The starting design is a nanobody (VHH) of 119 residues, modelled against a largely helical face of a bacterial Xcc1710-like domain-containing protein.

Target sequence: MLHQQSTPNVNTIRAIEPGRIKINDQFYDNSLLVTAEIIDNNWIVNKPEELTVEIIEELLNHQPEIIIIGSGLKHHFLDPMLTLTATQQGIGIEIMTTEAACHTYNILIGEDRDVLAALII

Starting nanobody: QVQLVESGGGLVQAGGSLRLSCAASGITLSLAIMGWYRQAPGKERELVAGILLRDDIPYYADSVKGRFTISRDNAKNTVYLQMNSLKPEDTAVYYCAALGSSGGGSLYWGQGTQVTVSS

Predicted starting complex, target first:
Amino acid sequence: MLHQQSTPNVNTIRAIEPGRIKINDQFYDNSLLVTAEIIDNNWIVNKPEELTVEIIEELLNHQPEIIIIGSGLKHHFLDPMLTLTATQQGIGIEIMTTEAACHTYNILIGEDRDVLAALII
Amino acid sequence: QVQLVESGGGLVQAGGSLRLSCAASGITLSLAIMGWYRQAPGKERELVAGILLRDDIPYYADSVKGRFTISRDNAKNTVYLQMNSLKPEDTAVYYCAALGSSGGGSLYWGQGTQVTVSS
């Protein structure tokens, strides 16, 4: 088994700073989606209160094993009814602060898990 | 806005059945999910069952799987909860709840209906 801290083949979060995060060699200052293979810097969610069933379904279209939502600087509760579509597809979904989400994403990527991080910045 | 009106609660002996109904009215927007929460005295409100309105795919809490069935009547904009093999532990106020397809993550709530299961 090979496990490397800097694996240029997968997107890895390298730094977390006020108002921006570094993925690989580039900083991002807007909300984004990140998986091992893609970075989508066009995610329109700026506050966790903007999460809707439709937005959750858009994340599910990526068909990850796990979705990690970073809620920004403050933790946010997701009502179980809002996450039912993920549960019904057997896809894990968790919400935490964006800093915690970044750390969790890196751990899961390091375990070769199919994770999507949806990060509010 | 959306109004949710529950009916069908009442008193029943353990092992019995009840059917709850929730009629949704005043809707000009798509609802995505409807379901039932319950709250027993001294407990937090919990999701019991939900149904995704697009596909009619149900969800059940583990405590009610195999005993409760959620369904809907699209023509009447109504969701039902058939509760069989009722136990004293099922005693609670049951609330209908709904979530829109868009427009924030806040739930619409009904007034609640009491279900009491006697031993």

Residues are numbered sequentially along each chain, not by an antibody scheme. The target's Met81 lies among the binder's Ile33, Tyr37, Leu47, Ala97, Leu99 and Leu107, a cluster drawn from CDR1, CDR3 and the framework. CDR2 follows the same target helix past Leu84, Thr85 and Gln88, while a second helix presents Val53, Glu54 and Glu57 to the binder's loops. However plausible, all structures and binding effects described here are computed, not measured.

## Trial 1: Pro58Leu

The binder's Pro58, in CDR2, hydrogen bonds through its backbone to the target's Gln88. The Pro58Leu mutant should bind far less avidly than the starting design. No reliable pose emerges for it. Leucine could in principle make the same backbone bond, so the proline ring may matter for holding the loop in shape.

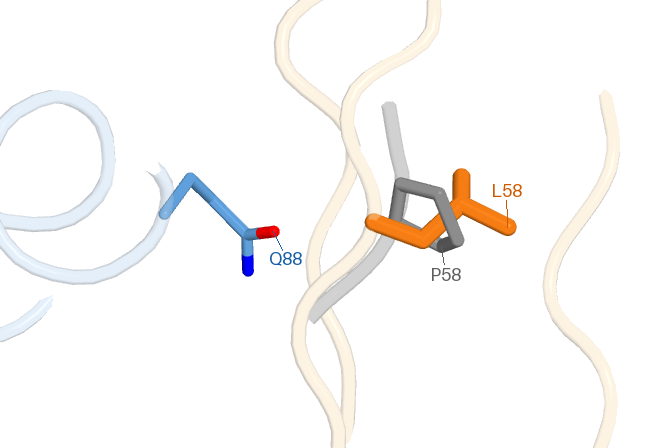
Pro58Leu laid onto the earlier pose near the target's Gln88, with the old side chain gray, the new one orange and the target blue. Each close-up shows one of several predicted models, with close polar atoms joined by dashes; only those that persist from model to model count as bonds in the text.

## Trial 2: Ile33Pro

In the binder's CDR1, Ile33 rests against the target's Met81 and Leu84. Carrying Ile33Pro, the binder is predicted to be severely impaired relative to the starting design, and it cannot be placed with confidence. Proline offers less hydrophobic reach and removes a backbone NH, either of which could unsettle this central contact.

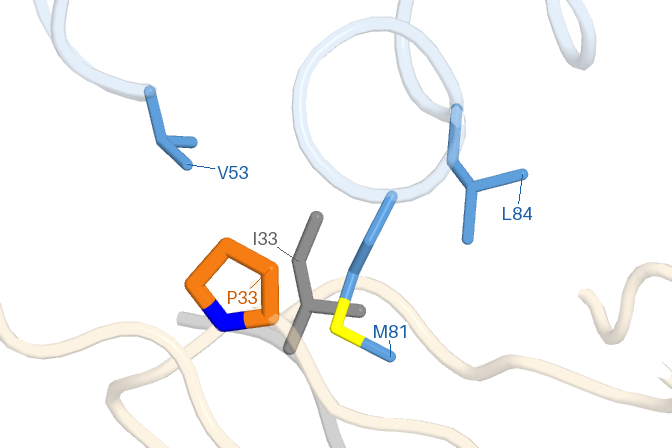
Ile33Pro laid onto the earlier pose, with the target's Val53, Met81 and Leu84.

## Trial 3: Ser102Thr

The binder's Ser102, in CDR3, only grazes the target's Thr52 and Glu54. Ser102Thr is predicted to leave binding about unchanged. Threonine brushes the same two residues, suggesting that its extra methyl group finds little to do. The starting design is kept.

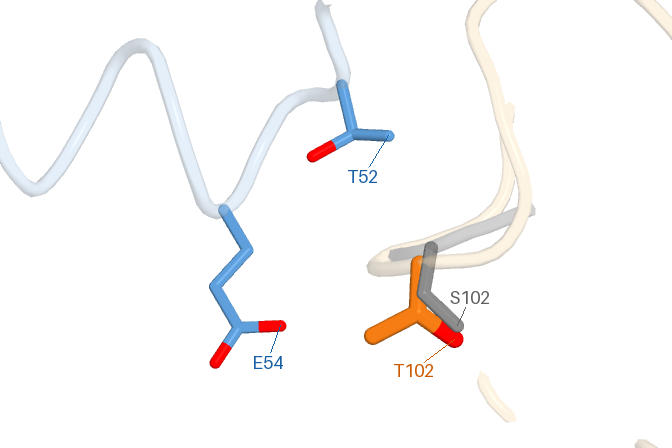
Ser102Thr beside the target's Thr52 and Glu54.

## Trial 4: Ile33Phe

This edit puts an aromatic ring where the binder's Ile33 meets the target's Met81 and Leu84. The Ile33Phe variant is expected to bind far less avidly than the starting design, which stays in place. Its position on the target is uncertain. Together with the proline result, this suggests that the site depends on the size and shape of isoleucine as well as its nonpolar character.

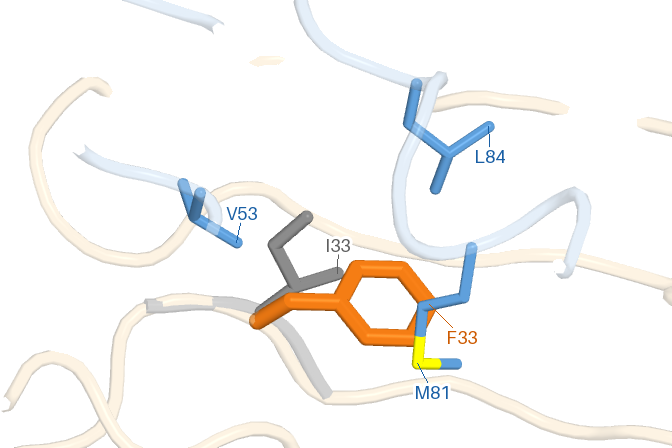
Ile33Phe superimposed on the earlier pose, with the target's Val53, Met81 and Leu84.

## Trial 5: Leu52Ile

Leu52, in the binder's CDR2, lies against the target's Thr85 and Gln88. The Leu52Ile mutant should, by prediction, bind more avidly than the starting design, and it becomes the best design so far. Isoleucine touches the same residues, so the contacts alone do not explain the gain. Branching nearer the backbone may steady the strand or give a closer fit.

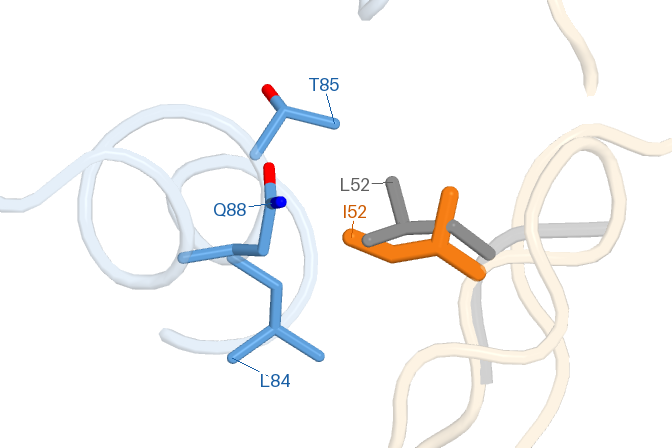
Leu52Ile with the target's Leu84, Thr85 and Gln88.

## Trial 6: Tyr59Val

The binder's Tyr59, in CDR2, leans on the target's Leu84. With Tyr59Val, modelled binding is greatly impaired relative to the best design so far, and no dependable pose is found. Valine is probably too short to cover the leucine as the aromatic side chain does.

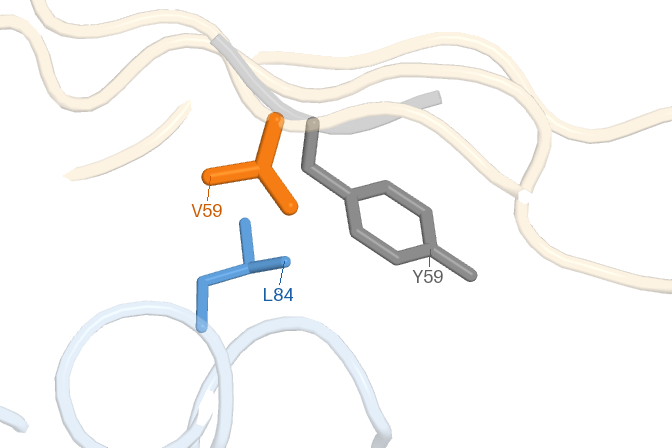
Tyr59Val beside the target's Leu84.

## Trial 7: Ile52Thr

The binder's newly adopted Ile52 contacts the target's Thr85 and Gln88. Ile52Thr is predicted to weaken binding sharply, leaving the complex poorly defined, so isoleucine stays. Threonine keeps the branching but is smaller and polar. Since both leucine and isoleucine support the interface, hydrophobic bulk appears to be the first requirement here, with shape a refinement.

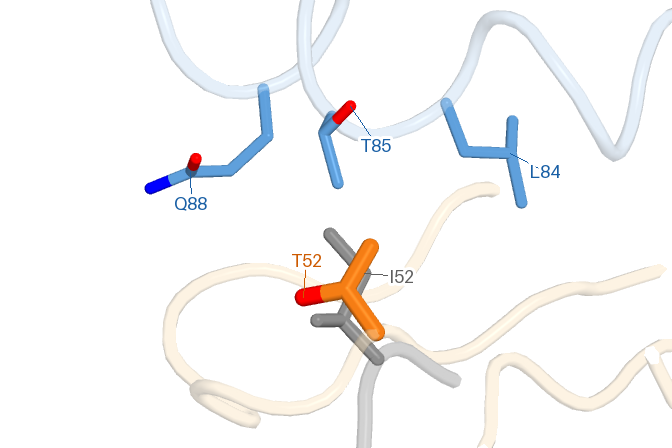
Ile52Thr laid onto the earlier pose, with the target's Leu84, Thr85 and Gln88.

## Trial 8: Gly105Gln

Gly105, in the binder's CDR3, shares a main-chain hydrogen bond with the target's Leu51. The Gly105Gln variant is expected to bind more avidly than the best design so far, and the edit is carried forward with Ile52.

Glutamine hydrogen bonds to the target's backbone at Pro48 and Leu51, and also to His76, while lying against Glu49, Leu51 and Leu82. The gain plausibly comes from reaching surface that glycine leaves uncovered. An amide suits such a spot because it can both donate and accept hydrogen bonds without adding a charge.

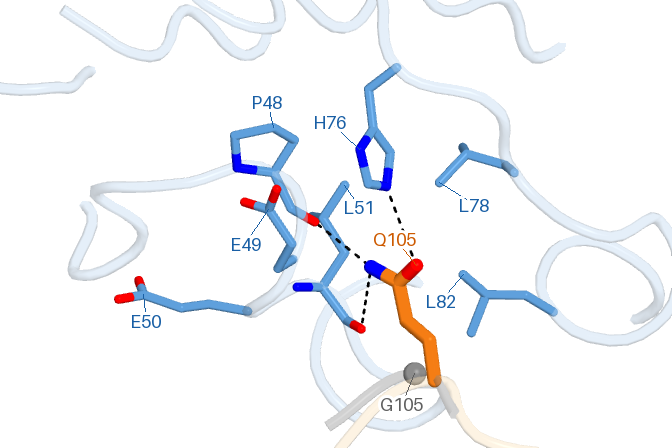
Gly105Gln among the target's Pro48, Glu49, Glu50, Leu51, His76, Leu78 and Leu82.

## Trial 9: Arg54Thr

The binder's Arg54, in CDR2, forms a salt bridge with the target's Glu57. The Arg54Thr mutant is predicted to bind far less avidly than the best design so far. Threonine finds no lasting partner, and the binder shifts on the target. Its Ile52 leaves Gln88, its Ser101 loses a main-chain bond to Glu54, and its Gln105 loses the bond to His76. The salt bridge therefore seems to help position the whole nanobody.

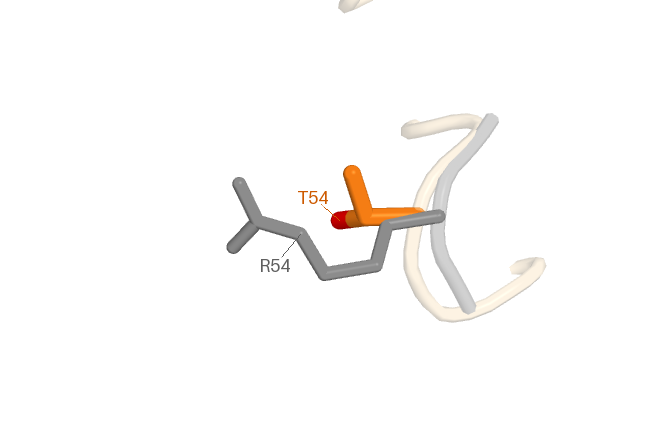
Arg54Thr with the old binder laid onto the new pose, where no target residue is near enough to draw.

## Trial 10: Leu99Tyr

From CDR3, the binder's Leu99 touches both target helices, at Val53, Met81 and Leu82. Carrying Leu99Tyr, the binder is heavily impaired in computed binding relative to the best design so far.

Tyrosine keeps those partners and adds the target's Asp79, and the binder's Ile33 now reaches Val53. However, the binder's Ser101 loses its main-chain bond to Glu54, and its Gln105 parts from Pro48 and Glu49. The larger side chain probably displaces the rest of CDR3, costing more than the added contacts return.

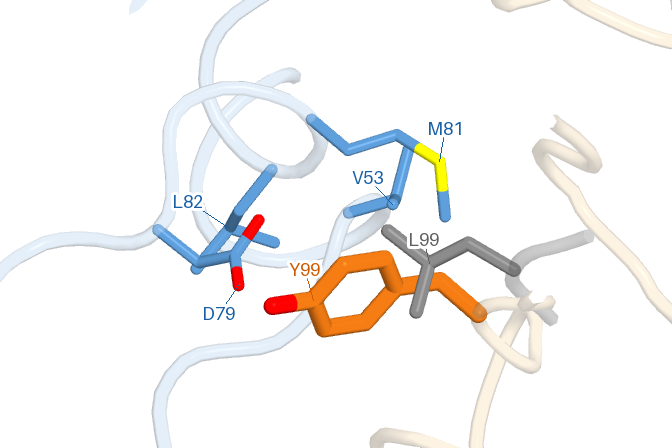
Leu99Tyr with the target's Val53, Asp79, Met81 and Leu82.

## Trial 11: Ala98Glu

Ala98, at the base of the binder's CDR3, makes only glancing contact with the target's Met81. Ala98Glu is predicted to weaken binding greatly against the best design so far. Glutamate engages Met81 no further, but its surroundings rearrange. The binder's Ile33 trades the target's Leu84 for Val53, its Ile52 picks up Leu84, its Ala32 leaves Val53, and its Ser101 loses the bond to Glu54. A long, charged side chain here may distort how the loops sit.

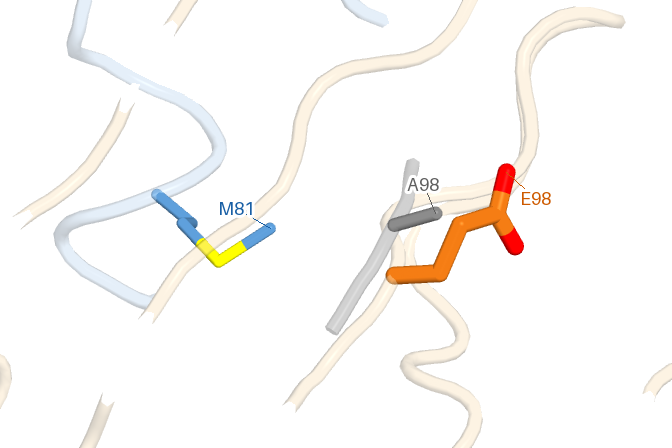
Ala98Glu near the target's Met81.

## Trial 12: Met34Thr

The binder's Met34, in CDR1, scarcely reaches the target's Met81. The Met34Thr variant is expected to bind far less avidly than the best design so far, and it has no convincing placement. So faint a contact does not explain the loss. This position usually faces into a nanobody's core, so threonine may undermine the support for neighbouring Ile33.

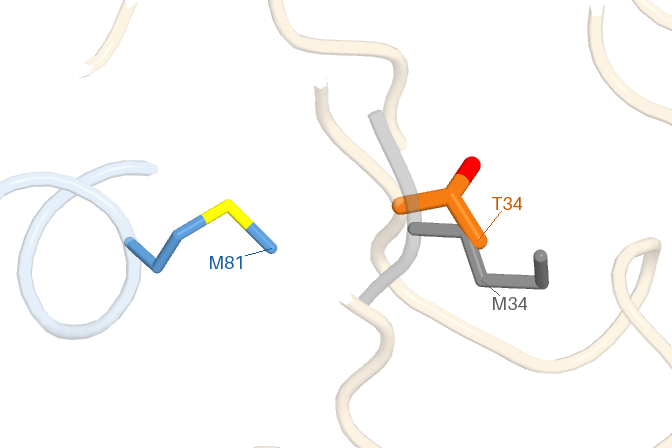
Met34Thr near the target's Met81.

## Trial 13: Gly50Tyr

At the start of the binder's CDR2, Gly50 just brushes the target's Leu84. As modelled, the Gly50Tyr mutant should bind far less avidly than the best design so far. No trustworthy complex results. Glycine probably leaves room for the target helix to approach, and a tyrosine ring would crowd that space.

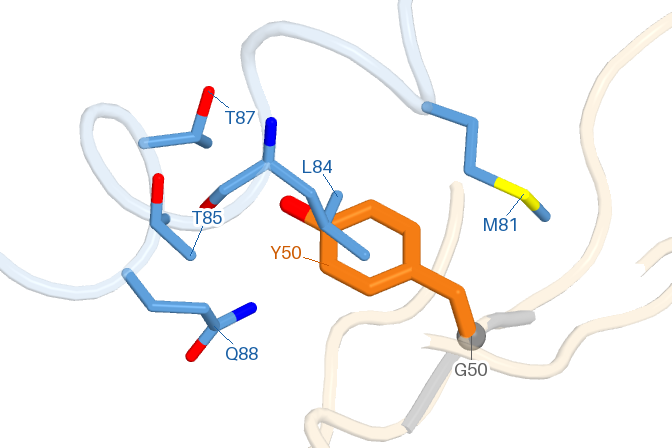
Gly50Tyr laid onto the earlier pose, with the target's Met81, Leu84, Thr85, Thr87 and Gln88.

## Trial 14: Arg54Tyr

Here an aromatic residue replaces the binder's Arg54, the salt-bridge partner of the target's Glu57. With Arg54Tyr, predicted binding is severely impaired relative to the best design so far, and the pose is unresolved. Neither small threonine nor large tyrosine stands in for arginine, which points to a need for positive charge on a long side chain.

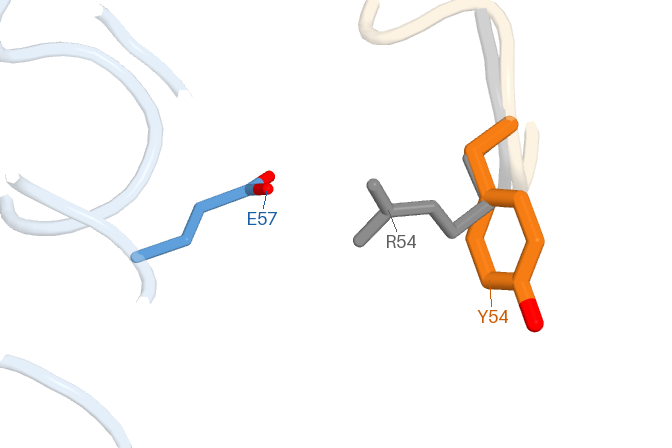
Arg54Tyr superimposed on the earlier pose, with the target's Glu57.

## Trial 15: Ser101Lys

The binder's Ser101, in CDR3, is hydrogen bonded to the target's Glu54, backbone to backbone. Ser101Lys is predicted to strengthen binding, and it joins Ile52 and Gln105 in the best design so far. Lysine keeps the bond and lies along Glu54, while the binder's Tyr37 settles against the target's Asp79. The longer side chain probably improves packing. Its charge may also suit this acidic helix, although no new salt bridge appears.

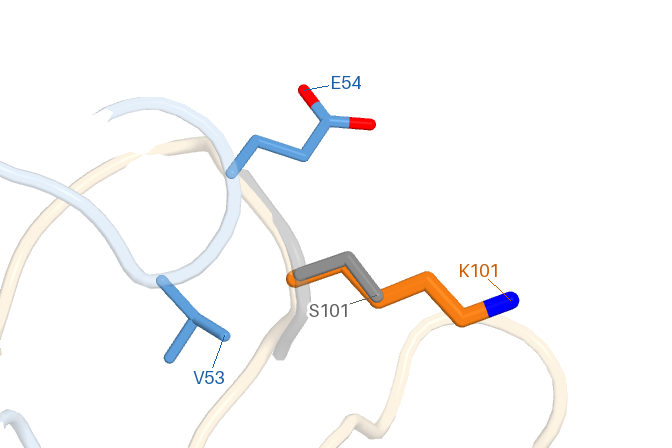
Ser101Lys with the target's Val53 and Glu54.

## Trial 16: Ile57Trp

Ile57, in the binder's CDR2, rests on the target's Gln88. The Ile57Trp variant is expected to bind more avidly than the best design so far, and it is carried forward. Tryptophan covers both Thr87 and Gln88 of the target. Nearby, the binder's Ile52 gains contact with Leu84, and its Asp55 hydrogen bonds to Gln88. The broad indole ring seems to seat CDR2 more fully on the helix.

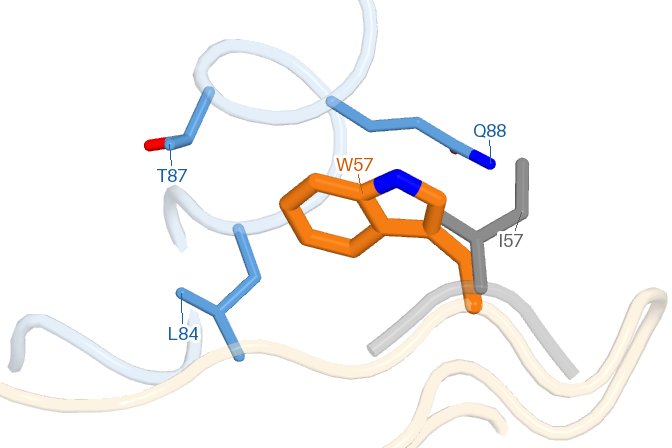
Ile57Trp with the target's Leu84, Thr87 and Gln88.

## Trial 17: Trp57Val

This edit exchanges the binder's Trp57, which spans the target's Thr87 and Gln88, for a small branched residue. The Trp57Val mutant is predicted to bind less avidly than the best design so far, so tryptophan stays. Valine reaches only Gln88, and the contacts just gained by the binder's Ile52 and Asp55 disappear. This reversal supports the inference that the large ring helps arrange its neighbours in a way that isoleucine and valine do not.

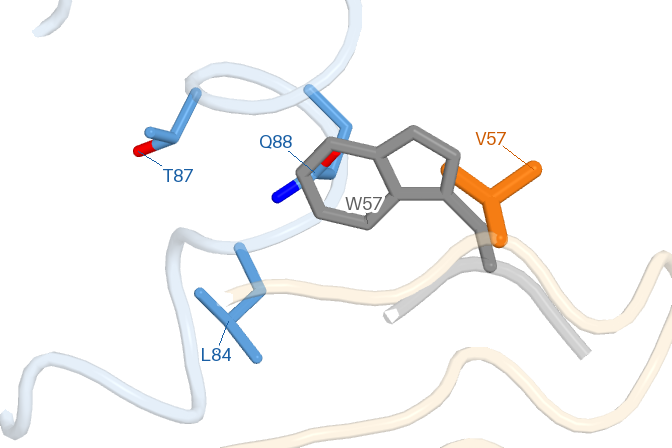
Trp57Val with the target's Leu84, Thr87 and Gln88.

## The resulting design

The best design overall carries Leu52Ile, Ile57Trp, Ser101Lys and Gly105Gln. It is predicted to bind far better than the starting design, and its interface is modelled with confidence.

Final nanobody: QVQLVESGGGLVQAGGSLRLSCAASGITLSLAIMGWYRQAPGKERELVAGIILRDDWPYYADSVKGRFTISRDNAKNTVYLQMNSLKPEDTAVYYCAALGKSGGQSLYWGQGTQVTVSS

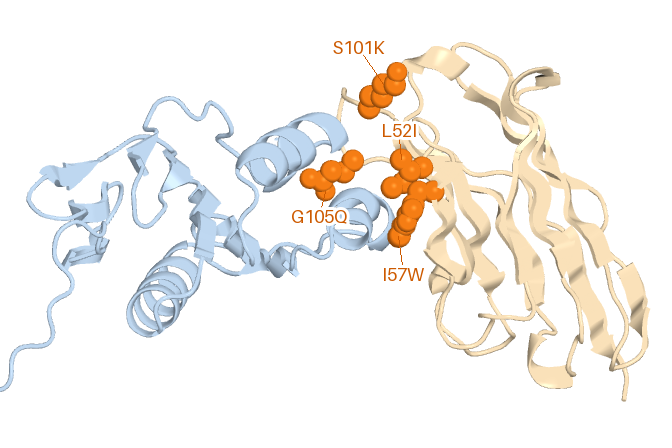
The whole final complex, with the target pale blue, the binder pale orange and the side chains that differ from the start as orange spheres.

## What this target wants from a binder

The predictions favor a closely fitted hydrophobic centre around the target's Met81 and Leu84. On the binder, that means isoleucine at 33, leucine at 99, tyrosine at 59 and an aliphatic residue, preferably isoleucine, at 52. The framework's Tyr37 and Leu47 also line this patch, though no trial tests them.

Around that centre, they favor long or broad side chains matched to the local surface. The binder's Trp57 covers the target's Thr87 and Gln88, and its Gln105 offers an amide to His76 and the backbone of Pro48 and Leu51. Facing the acidic helix, the binder's Arg54 pairs with Glu57, and its Lys101 lies along Glu54 with the main-chain bond intact.

The predictions argue against aromatic bulk at binder positions 33, 50 and 99, against smaller side chains at 52, 57 and 59, and against removing the charge at 54. They also disfavor proline at 33 and favor keeping Met34, Pro58 and Ala98, whose side chains offer the target little directly but probably hold the binding loops in shape.